Engineering a minibinder against a bacterial DUF427 protein

The binder covered a patch of strands and loops on a bacterial DUF427 domain-containing protein, where aromatic rings and prolines lay among polar and charged side chains. All structures were computed, and the effect of each mutation was judged from the predicted interface, with nothing measured.

Target sequence: MPEIDPNHPITVESNPRRVTVTLNGFTIASTHLARTLREASYPPVQYIPRDDVQMNLLERTQHHTHCPYKGDASYYTIVAGDVRADNAVWTYEQPKPVAREVAGYLAFYPNKVTIQEE

Starting binder sequence: MSELRKAFIKAFESVLKDADSPNFDVAYVISKLEHVLGQYEKFSPEEAEELGVDELIKRLGFLKDDSSISDEEKRKIIKEAVEDLIAAIKALQ

Co-folded model of the target and the binder:
Amino acid sequence: MPEIDPNHPITVESNPRRVTVTLNGFTIASTHLARTLREASYPPVQYIPRDDVQMNLLERTQHHTHCPYKGDASYYTIVAGDVRADNAVWTYEQPKPVAREVAGYLAFYPNKVTIQEE
Amino acid sequence: MSELRKAFIKAFESVLKDADSPNFDVAYVISKLEHVLGQYEKFSPEEAEELGVDELIKRLGFLKDDSSISDEEKRKIIKEAVEDLIAAIKALQ
């Protein structure tokens, strides 16, 4: 079956606005180099380069999911002081071509962190 | 009805369109539906819990692996589940 579904568009664009991710008073990420992925009718998702993420606060987990369009996602748990946000971060390390521009970038569950864009 | 609910109804309707396609691919349609359900959990976790999204995802896993059910029967099961889900979303307060 098709790798590309014309009824499931995916685009990636640079986002020069400041994107900040916080949890429990910690700044998990802050960047002007996010890439906004828009997919089908879903709300847009900010993908943040690893260099702008506090990776020392992230623990890689064994959780994996599969997107038929973007490929396989790996996950991290955020540990911010005494708060743990389980599997709150995903990344496509080897995405399919449509998502190649976010390869290795990190995205965050909006219900598990606070994401602000200015 | 909220813009988020409208967005997900549209995504679920896209699954129905693929289920009705002459090029029906049961593995692809199940994978697409699992993806849409996961997105719903990501953006609307309380509604997803109320609607039983996790249970539907489990059922899709069993359906995908059940070689005793024909592709046509799988198509019918998928369509009914998605139609029921759309109706349930429209009925939310």
């Amino acid at each position: 079956m098709p790798e590309i579904d014309p009824n499931h568009p995916i685009t990636v664009e640079s986002n020069p606005r400041r994107v900040t991710v916080t949890l429990n008073g910690f700044t998990i990420a802050s960047t002007h180099l996010a890439r906004t992925l828009r997919e089908a009718s879903y709300p847009p998702v900010q993908y943040i380069p690893r260099d702008d993420v506090q990776m020392n606060l992230l623990e890689r987990t064994q959780h994996h999911t599969h997107c038929p369009y973007k490929g396989d996602a790996s996950y991290y748990t955020i540990v911010a002081g005494d708060v743990r946000a389980d599997n709150a971060v995903w990344t496509y390390e080897q995405p399919k071509p449509v998502a190649r521009e976010v390869a290795g970038y990190l995205a965050f569950y909006p219900n598990k962190v606070t994401i602000q864009e200015e | 009805m909220s813009e988020l609910r409208k967005a997900f109804i549209k995504a679920f309707e896209s699954v129905l369109k693929d289920a009705d396609s002459p090029n029906f691919d049961v593995a692809y349609v199940i994978s697409k539906l699992e993806h849409v359900l996961g997105q719903y959990e990501k953006f609307s976790p309380e509604e997803a819990e109320e609607l039983g999204v996790d249970e539907l995802i489990k059922r899709l896993g069993f359906l995908k692996d059940d070689s005793s059910i024909s592709d046509e029967e799988k198509r019918k099961i998928i369509k009914e589940a998605v139609e029921d889900l759309i109706a349930a979303i429209k009925a939310l307060q």

The 93-residue binder made contact mainly through two helices. On helix 1, Leu4, Ala7, Phe8 and Lys10 lay along the target loop formed by Ser41, Tyr42 and Pro43. On helix 2, Tyr28, Lys32 and His35 gathered around target Tyr69, while Lys42 rested on target Trp90 and Tyr109, and Phe43 on target Pro43 and Pro110. Each mutant was built from, and compared with, the current lead, initially this starting design. All mutations were in the binder.

1. Leu4Val/Lys17Gln/Phe43Ile gave a large predicted loss. Leu4 and Phe43 had both leaned on target Pro43, with Phe43 also reaching target Pro110, and Lys17 had touched target Asn7. Smaller side chains may have left the prolines poorly covered, but the mutant could not be placed reliably on the target, so its contacts were unknown.

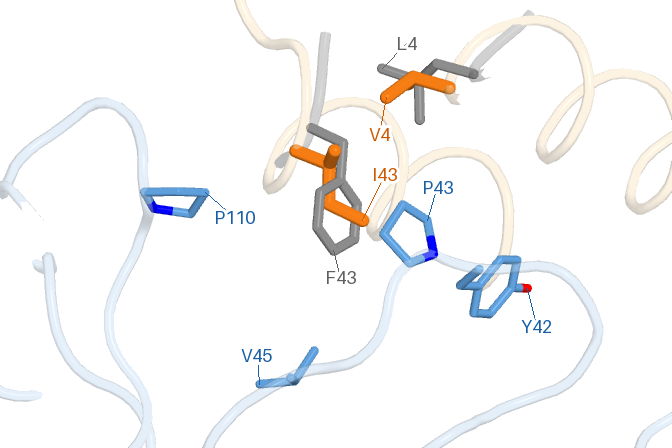
Phe43Ile and Leu4Val beside target Tyr42, Pro43, Val45 and Pro110, with old side chains in gray, new ones in orange and target residues in blue. Here and below, any dashes link polar atoms that lie close in one sampled model; some don't hold up in repeat predictions, and the text doesn't count them.

2. Lys10Asn/Val36Leu/Phe43Trp also produced a large predicted loss. Trp43 kept both proline contacts and added target Val45, while position 36 still only grazed target Tyr42. On helix 1, however, both position 10 and the unchanged Ala7 let go of target Ser41, breaking a backbone hydrogen bond. The bulkier ring or the shorter Asn10 may have loosened that side of the interface.

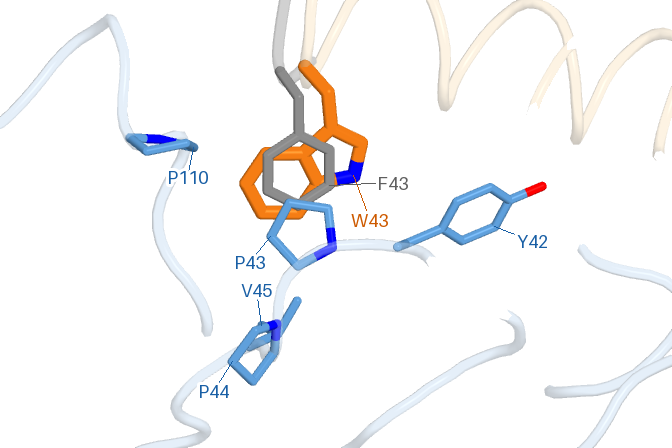
Phe43Trp with target Tyr42, Pro43, Pro44, Val45 and Pro110.

3. With Lys10Tyr/Lys32Glu/Phe43Lys, the predicted loss was large, and no dependable binding geometry emerged. Lys32 had formed a salt bridge with target Asp5, which a glutamate would be expected to repel. Lys43 put a charge where a ring had met nonpolar prolines, and Tyr10 altered a contact with target Ser41. Any of these could have contributed.

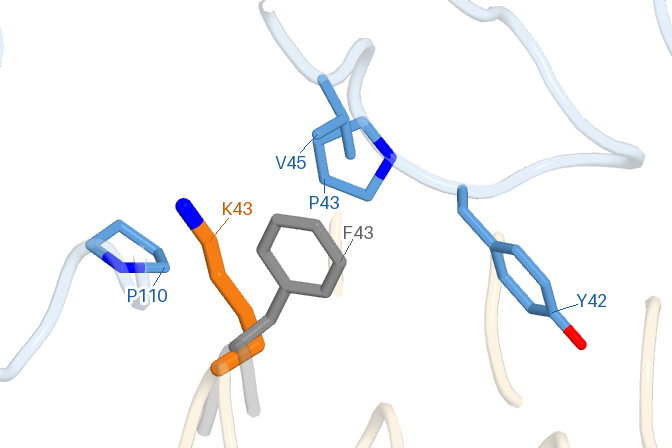
Phe43Lys laid onto the earlier design's pose, near target Tyr42, Pro43, Val45 and Pro110.

4. Asp25Tyr/Tyr28Ile/Pro45Ser led to a large predicted loss. Tyr28 had hydrogen-bonded to target Asp5 and Tyr69, which an isoleucine side chain cannot do. Pro45, on helix 3, had rested against target Asn111, whereas the loop residue Asp25 had no stable contact. The mutant's placement was too uncertain to show which change mattered.

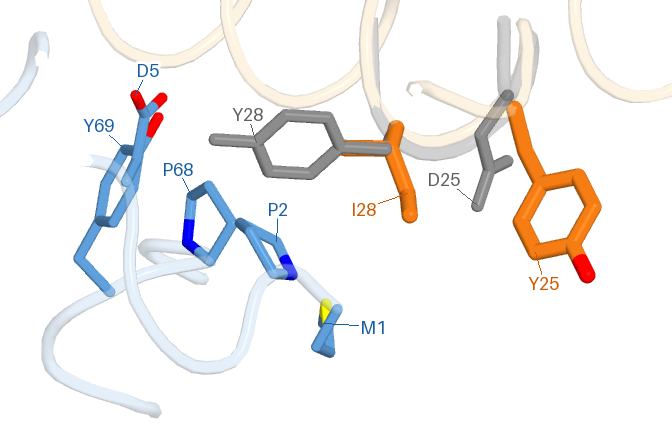
Tyr28Ile and Asp25Tyr with target Met1, Pro2, Asp5, Pro68 and Tyr69.

5. Ala7Val/Asp20Asn brought a large predicted gain and became the current lead. Val7 lacked alanine's backbone hydrogen bond to target Ser41, but its branched side chain fitted against both Ser41 and Tyr42 of the target. Position 20 made no lasting contact before or after, so the added nonpolar packing was the likelier cause, although it was not tested alone. Binder Tyr28 meanwhile lost its hydrogen bonds and its packing against target Tyr69, suggesting that these were dispensable here.

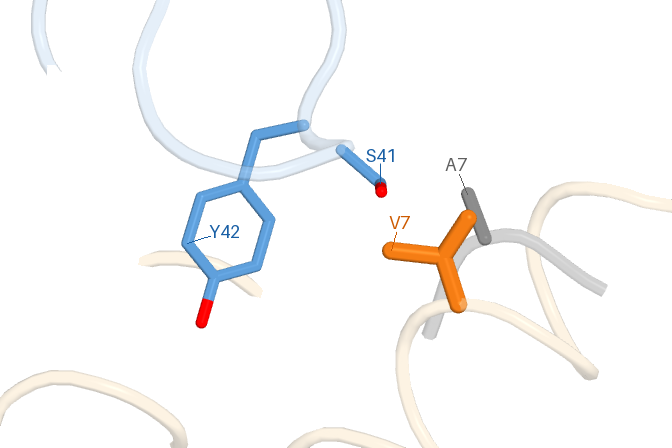
Ala7Val next to target Ser41 and Tyr42.

6. A large predicted loss followed Ala11Ile/His35Arg/Lys42Leu. His35 had hydrogen-bonded to target Glu39 and nestled against target Cys67, Pro68 and Tyr69, whereas Arg35 merely brushed the last of these. The binder sat differently, with Leu42 on target Tyr42 instead of Trp90 and Tyr109, and Ile11 still only skimming that same Tyr42. A long, flexible arginine may have been a poor substitute for a compact ring, despite its suitable charge.

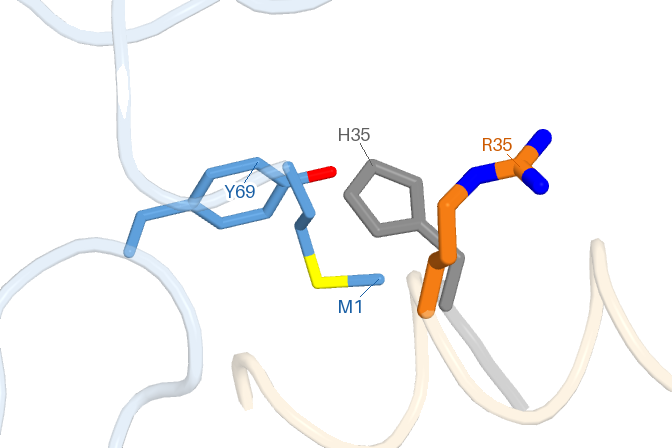
His35Arg near target Met1 and Tyr69, with the old binder laid onto the new pose.

7. Ala11Asp/Glu72Asp caused a large predicted loss. Ala11, on helix 1, had scarcely reached target Tyr42, while Asp11 pressed against it and formed a hydrogen bond. Position 72, on helix 5, stayed out of the interface. Stripping water from a carboxylate beside an aromatic ring plausibly cost more than the new bond returned.

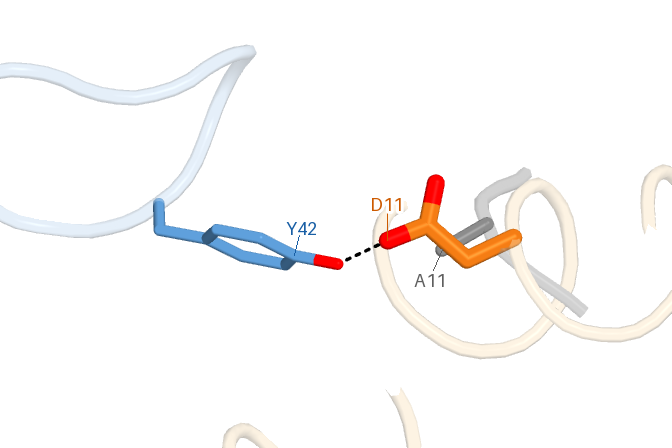
Ala11Asp beside target Tyr42.

8. Ser31Asp/His35Tyr/Asp54Lys yielded a predicted gain, and all three mutations were carried forward. In a somewhat shifted pose, Tyr35 preserved the histidine's contacts, added packing against target Glu39 and gained a hydrogen bond to target Lys70. Its longer, hydroxyl-tipped ring appeared to suit a site with both nonpolar surface and charged partners. Position 31 still only grazed target His66 and Pro68, and position 54 had no stable contact, though neither could be excluded as a contributor.

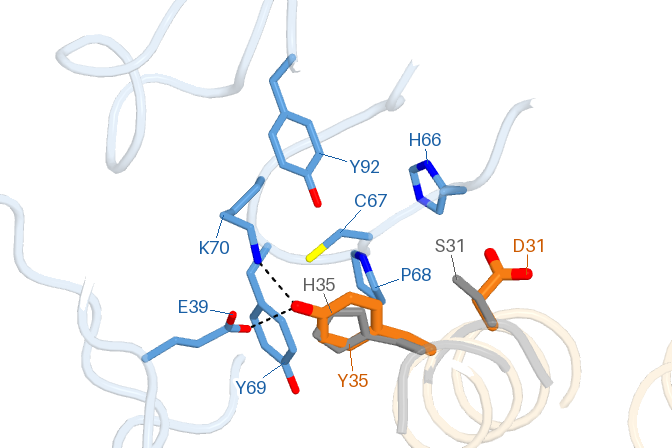
His35Tyr and Ser31Asp among target Glu39, His66, Cys67, Pro68, Tyr69 and Lys70.

9. Leu33Ala/Lys42Leu/Glu46Lys made a further predicted gain and became the current lead. Like the lysine, Leu42 lay on target Trp90 and Tyr109, but it offered those rings an uncharged surface. The binder shifted, and its Phe43 gained packing against target Tyr42 and Val45. Positions 33 and 46 had no steady contacts but may have acted indirectly. Lys42Leu had also appeared in mutant 6, which suggested that its companions were responsible for that loss.

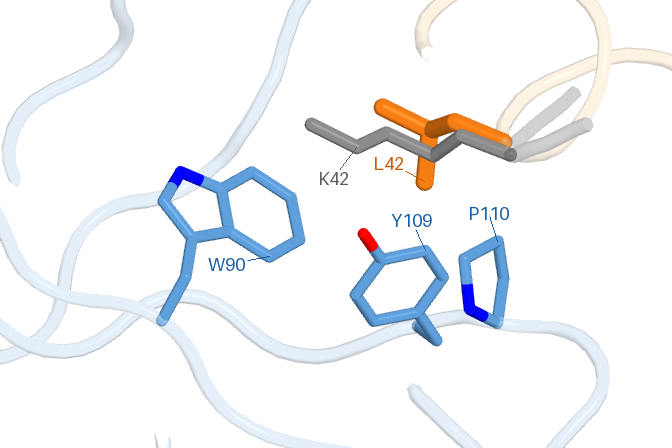
Lys42Leu with target Trp90, Tyr109 and Pro110.

10. For Glu34Asn/Ile78Leu, the result was a large predicted loss. Neither original residue had held a contact with the target, yet the binder adopted a different pose, with Asn34 just reaching target Asn111. The contacts at the mutated positions did not explain this result.

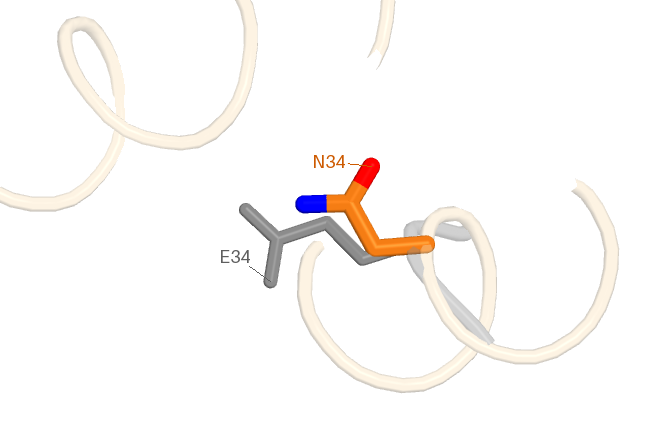
Glu34Asn, with the old binder laid onto the new pose and no target residue close enough to draw.

11. Val29Thr/Val36Ile/Val82Ser left the prediction essentially unchanged, and the current lead was retained. Ile36, like valine, made only glancing contact with target Tyr42, and positions 29 and 82 stayed off the target. Binder Tyr28 picked up packing against target Pro68 without evident benefit.

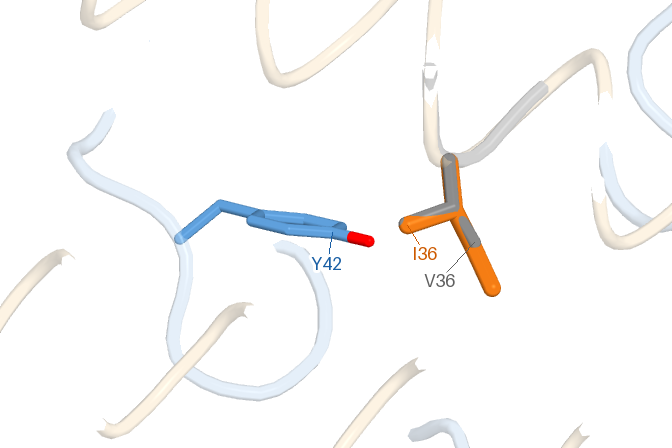
Val36Ile near target Tyr42.

12. Ile30Leu/Lys32Val/Tyr40Val gave neither a clear predicted gain nor a loss and was not kept. In the current lead, Lys32 no longer formed its original salt bridge and only skimmed target Pro68 and Tyr69. There was probably little to lose, therefore, when valine replaced it and settled against target Pro68. Positions 30 and 40, also on helix 2, had no regular target partners.

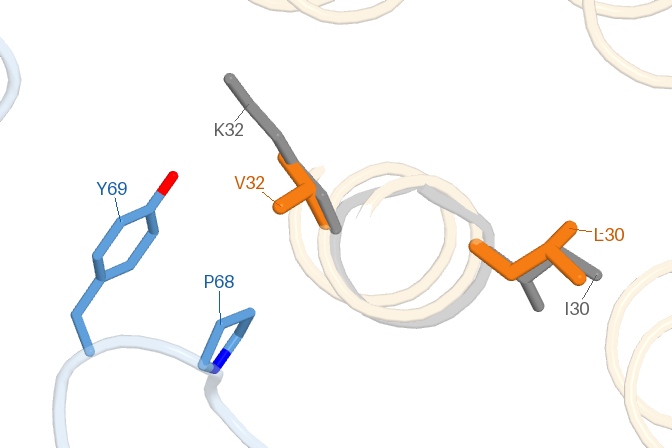
Lys32Val and Ile30Leu with target Pro68 and Tyr69.

13. Asp31Gly/Val36Met/Leu42Ile incurred a large predicted loss. Asp31 had by now come to rest on target His66, and glycine removed that contact while possibly destabilizing helix 2. Met36 lightly touched target His8, Tyr42 and Tyr69. Ile42 kept target Trp90 and Tyr109 and added Pro110, but its beta-branched shape suits a helix less well than leucine does. These effects could not be separated.

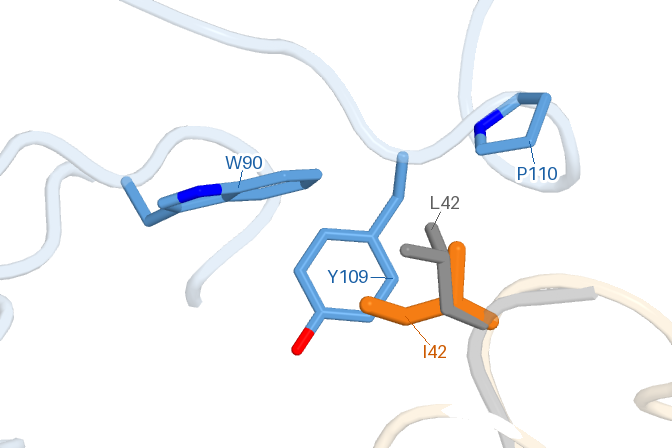
Leu42Ile against target Trp90, Tyr109 and Pro110.

14. Asp31Glu/Tyr35Asn/Phe43His resulted in a large predicted loss. The binder took up another pose, in which Glu31 hydrogen-bonded to target His63, Tyr75 and Tyr109. Asn35 lay on target Tyr109 and Pro110, without the tyrosine's bonds to target Glu39 and Lys70, and His43 found no stable partner. The new polar contacts apparently could not make up for two well-seated aromatic rings.

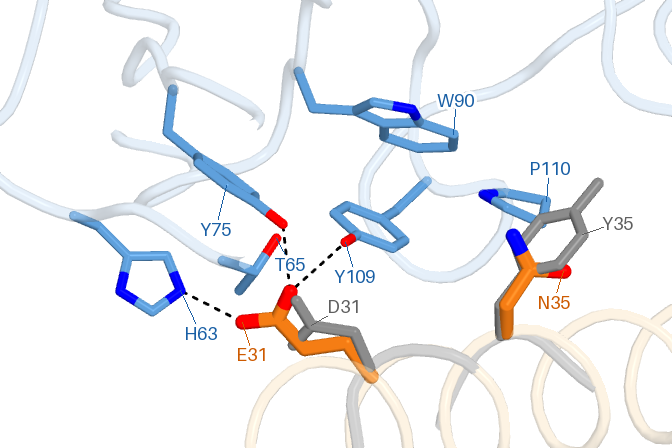
Tyr35Asn and Asp31Glu near target His63, Tyr75, Tyr109 and Pro110, with the old binder laid onto the new pose.

15. Lys6Arg/Ile69Val was predicted to be about neutral and was set aside. Both were conservative exchanges, one on helix 1 and one in a loop, and neither position engaged the target before or after.

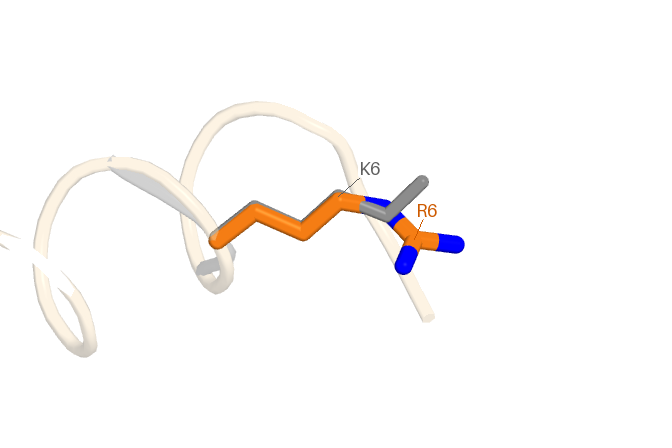
Lys6Arg, with no target residue near enough to be shown.

16. Phe8Met/Lys32Ile/Phe43Leu registered a predicted loss. Both phenylalanines had lain against target Tyr42, and Phe43 had also covered target Pro43 and Val45. Neither replacement held a contact, and the binder reoriented so that Ile32 met target Tyr42. Hydrophobic character alone seemed insufficient, perhaps because flat rings fitted this loop more closely.

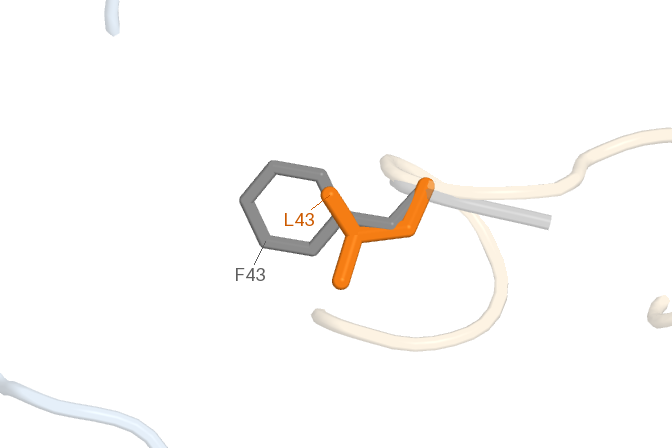
Phe43Leu, with the old binder laid onto the new pose and no target residue within drawing range.

17. Tyr40Val/Glu50Ile made no appreciable difference to the prediction, so the current lead stood. Neither position had a persistent target contact in either form. Together with mutant 12, this suggested that binder Tyr40 was dispensable, although it sat next to interface residues on helix 2.

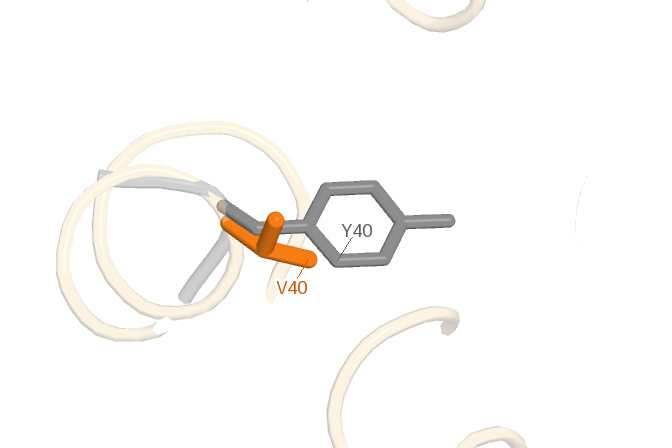
Tyr40Val, with no target residue close enough to appear.

18. Val7Ile/Tyr28Trp/Phe43Tyr showed a large predicted loss. Ile7 retained target Ser41 and Tyr42, and Trp28 lay more fully on target Pro68 and Tyr69 than tyrosine had. Tyr43 hydrogen-bonded to the backbone of target Pro43 but gave up packing against target Tyr42 and Val45. Accommodating the hydroxyl may have drawn the ring out of its nonpolar seat, though the added bulk at positions 7 and 28 could also have mattered.

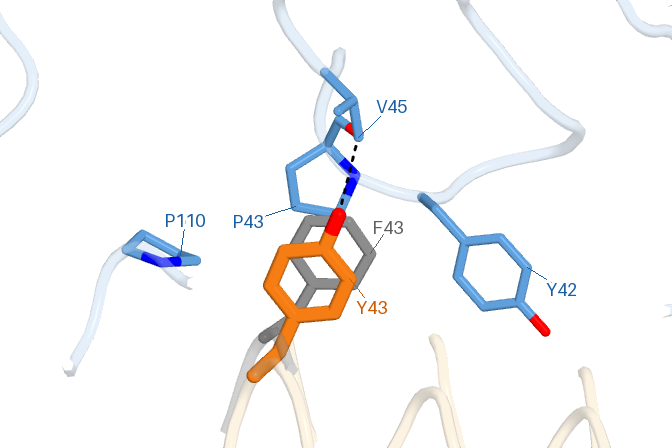
Phe43Tyr with target Tyr42, Pro43, Val45 and Pro110.

19. Ala11Gly/Val36Ile/Pro45Leu came with a large predicted loss. The pose shifted, and Gly11 lost alanine's light touch on target Tyr42, while Leu45 still met target Asn111. Because Val36Ile had been tolerated in mutant 11, the likelier causes were a more flexible helix 1 or the removal of proline's backbone constraint in helix 3.

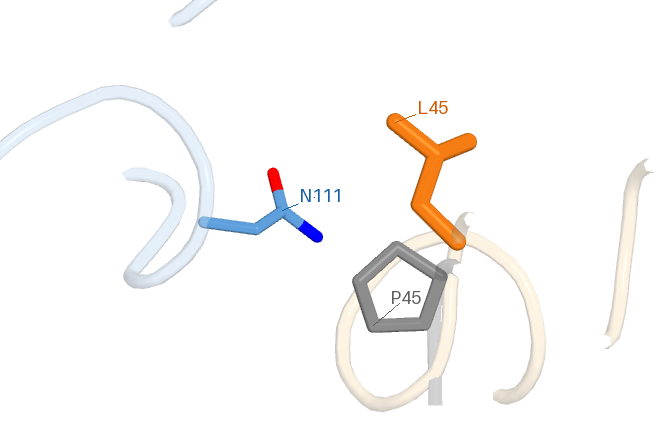
Pro45Leu beside target Asn111.

The best design overall was mutant 9, which carried Ala7Val/Asp20Asn/Ser31Asp/Leu33Ala/His35Tyr/Lys42Leu/Glu46Lys/Asp54Lys. It represented a large predicted gain over the start, and its interface was modelled with confidence.

Final binder sequence: MSELRKVFIKAFESVLKDANSPNFDVAYVIDKAEYVLGQYELFSPKEAEELGVKELIKRLGFLKDDSSISDEEKRKIIKEAVEDLIAAIKALQ

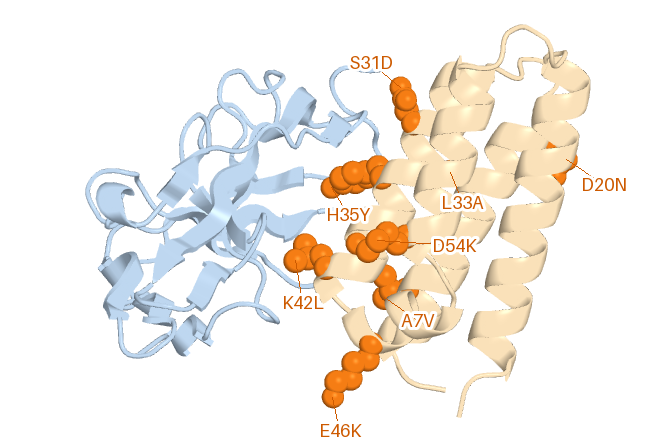
The whole final complex, with the target in pale blue, the binder in pale orange and side chains that differ from the start as orange spheres.

The predictions favored a binder that enclosed the target's Ser41 to Pro43 loop in mostly nonpolar side chains. Binder Val7, Phe8, Gln39 and Phe43 surrounded target Tyr42, and Leu4 joined Phe43 on target Pro43. Phenylalanine appeared best at binder position 43, since every mutant that replaced it lost ground, although each carried other mutations too. Elsewhere on the binder, the preferred residues were a hydrogen-bonding aromatic, Tyr35, reaching target Glu39 and Lys70, and an aliphatic Leu42 over target Trp90 and Tyr109. Binder Asp31 and Pro45 completed the interface against target His66 and Asn111, respectively.

The predictions disfavored mutants that removed the ring at binder position 35, replaced Pro45, put glycine into the contacting helices, or exchanged the small Ala11 for a bulky or charged residue. New hydrogen bonds were no advantage where they brought a charge against target Tyr42 or came at the expense of aromatic packing.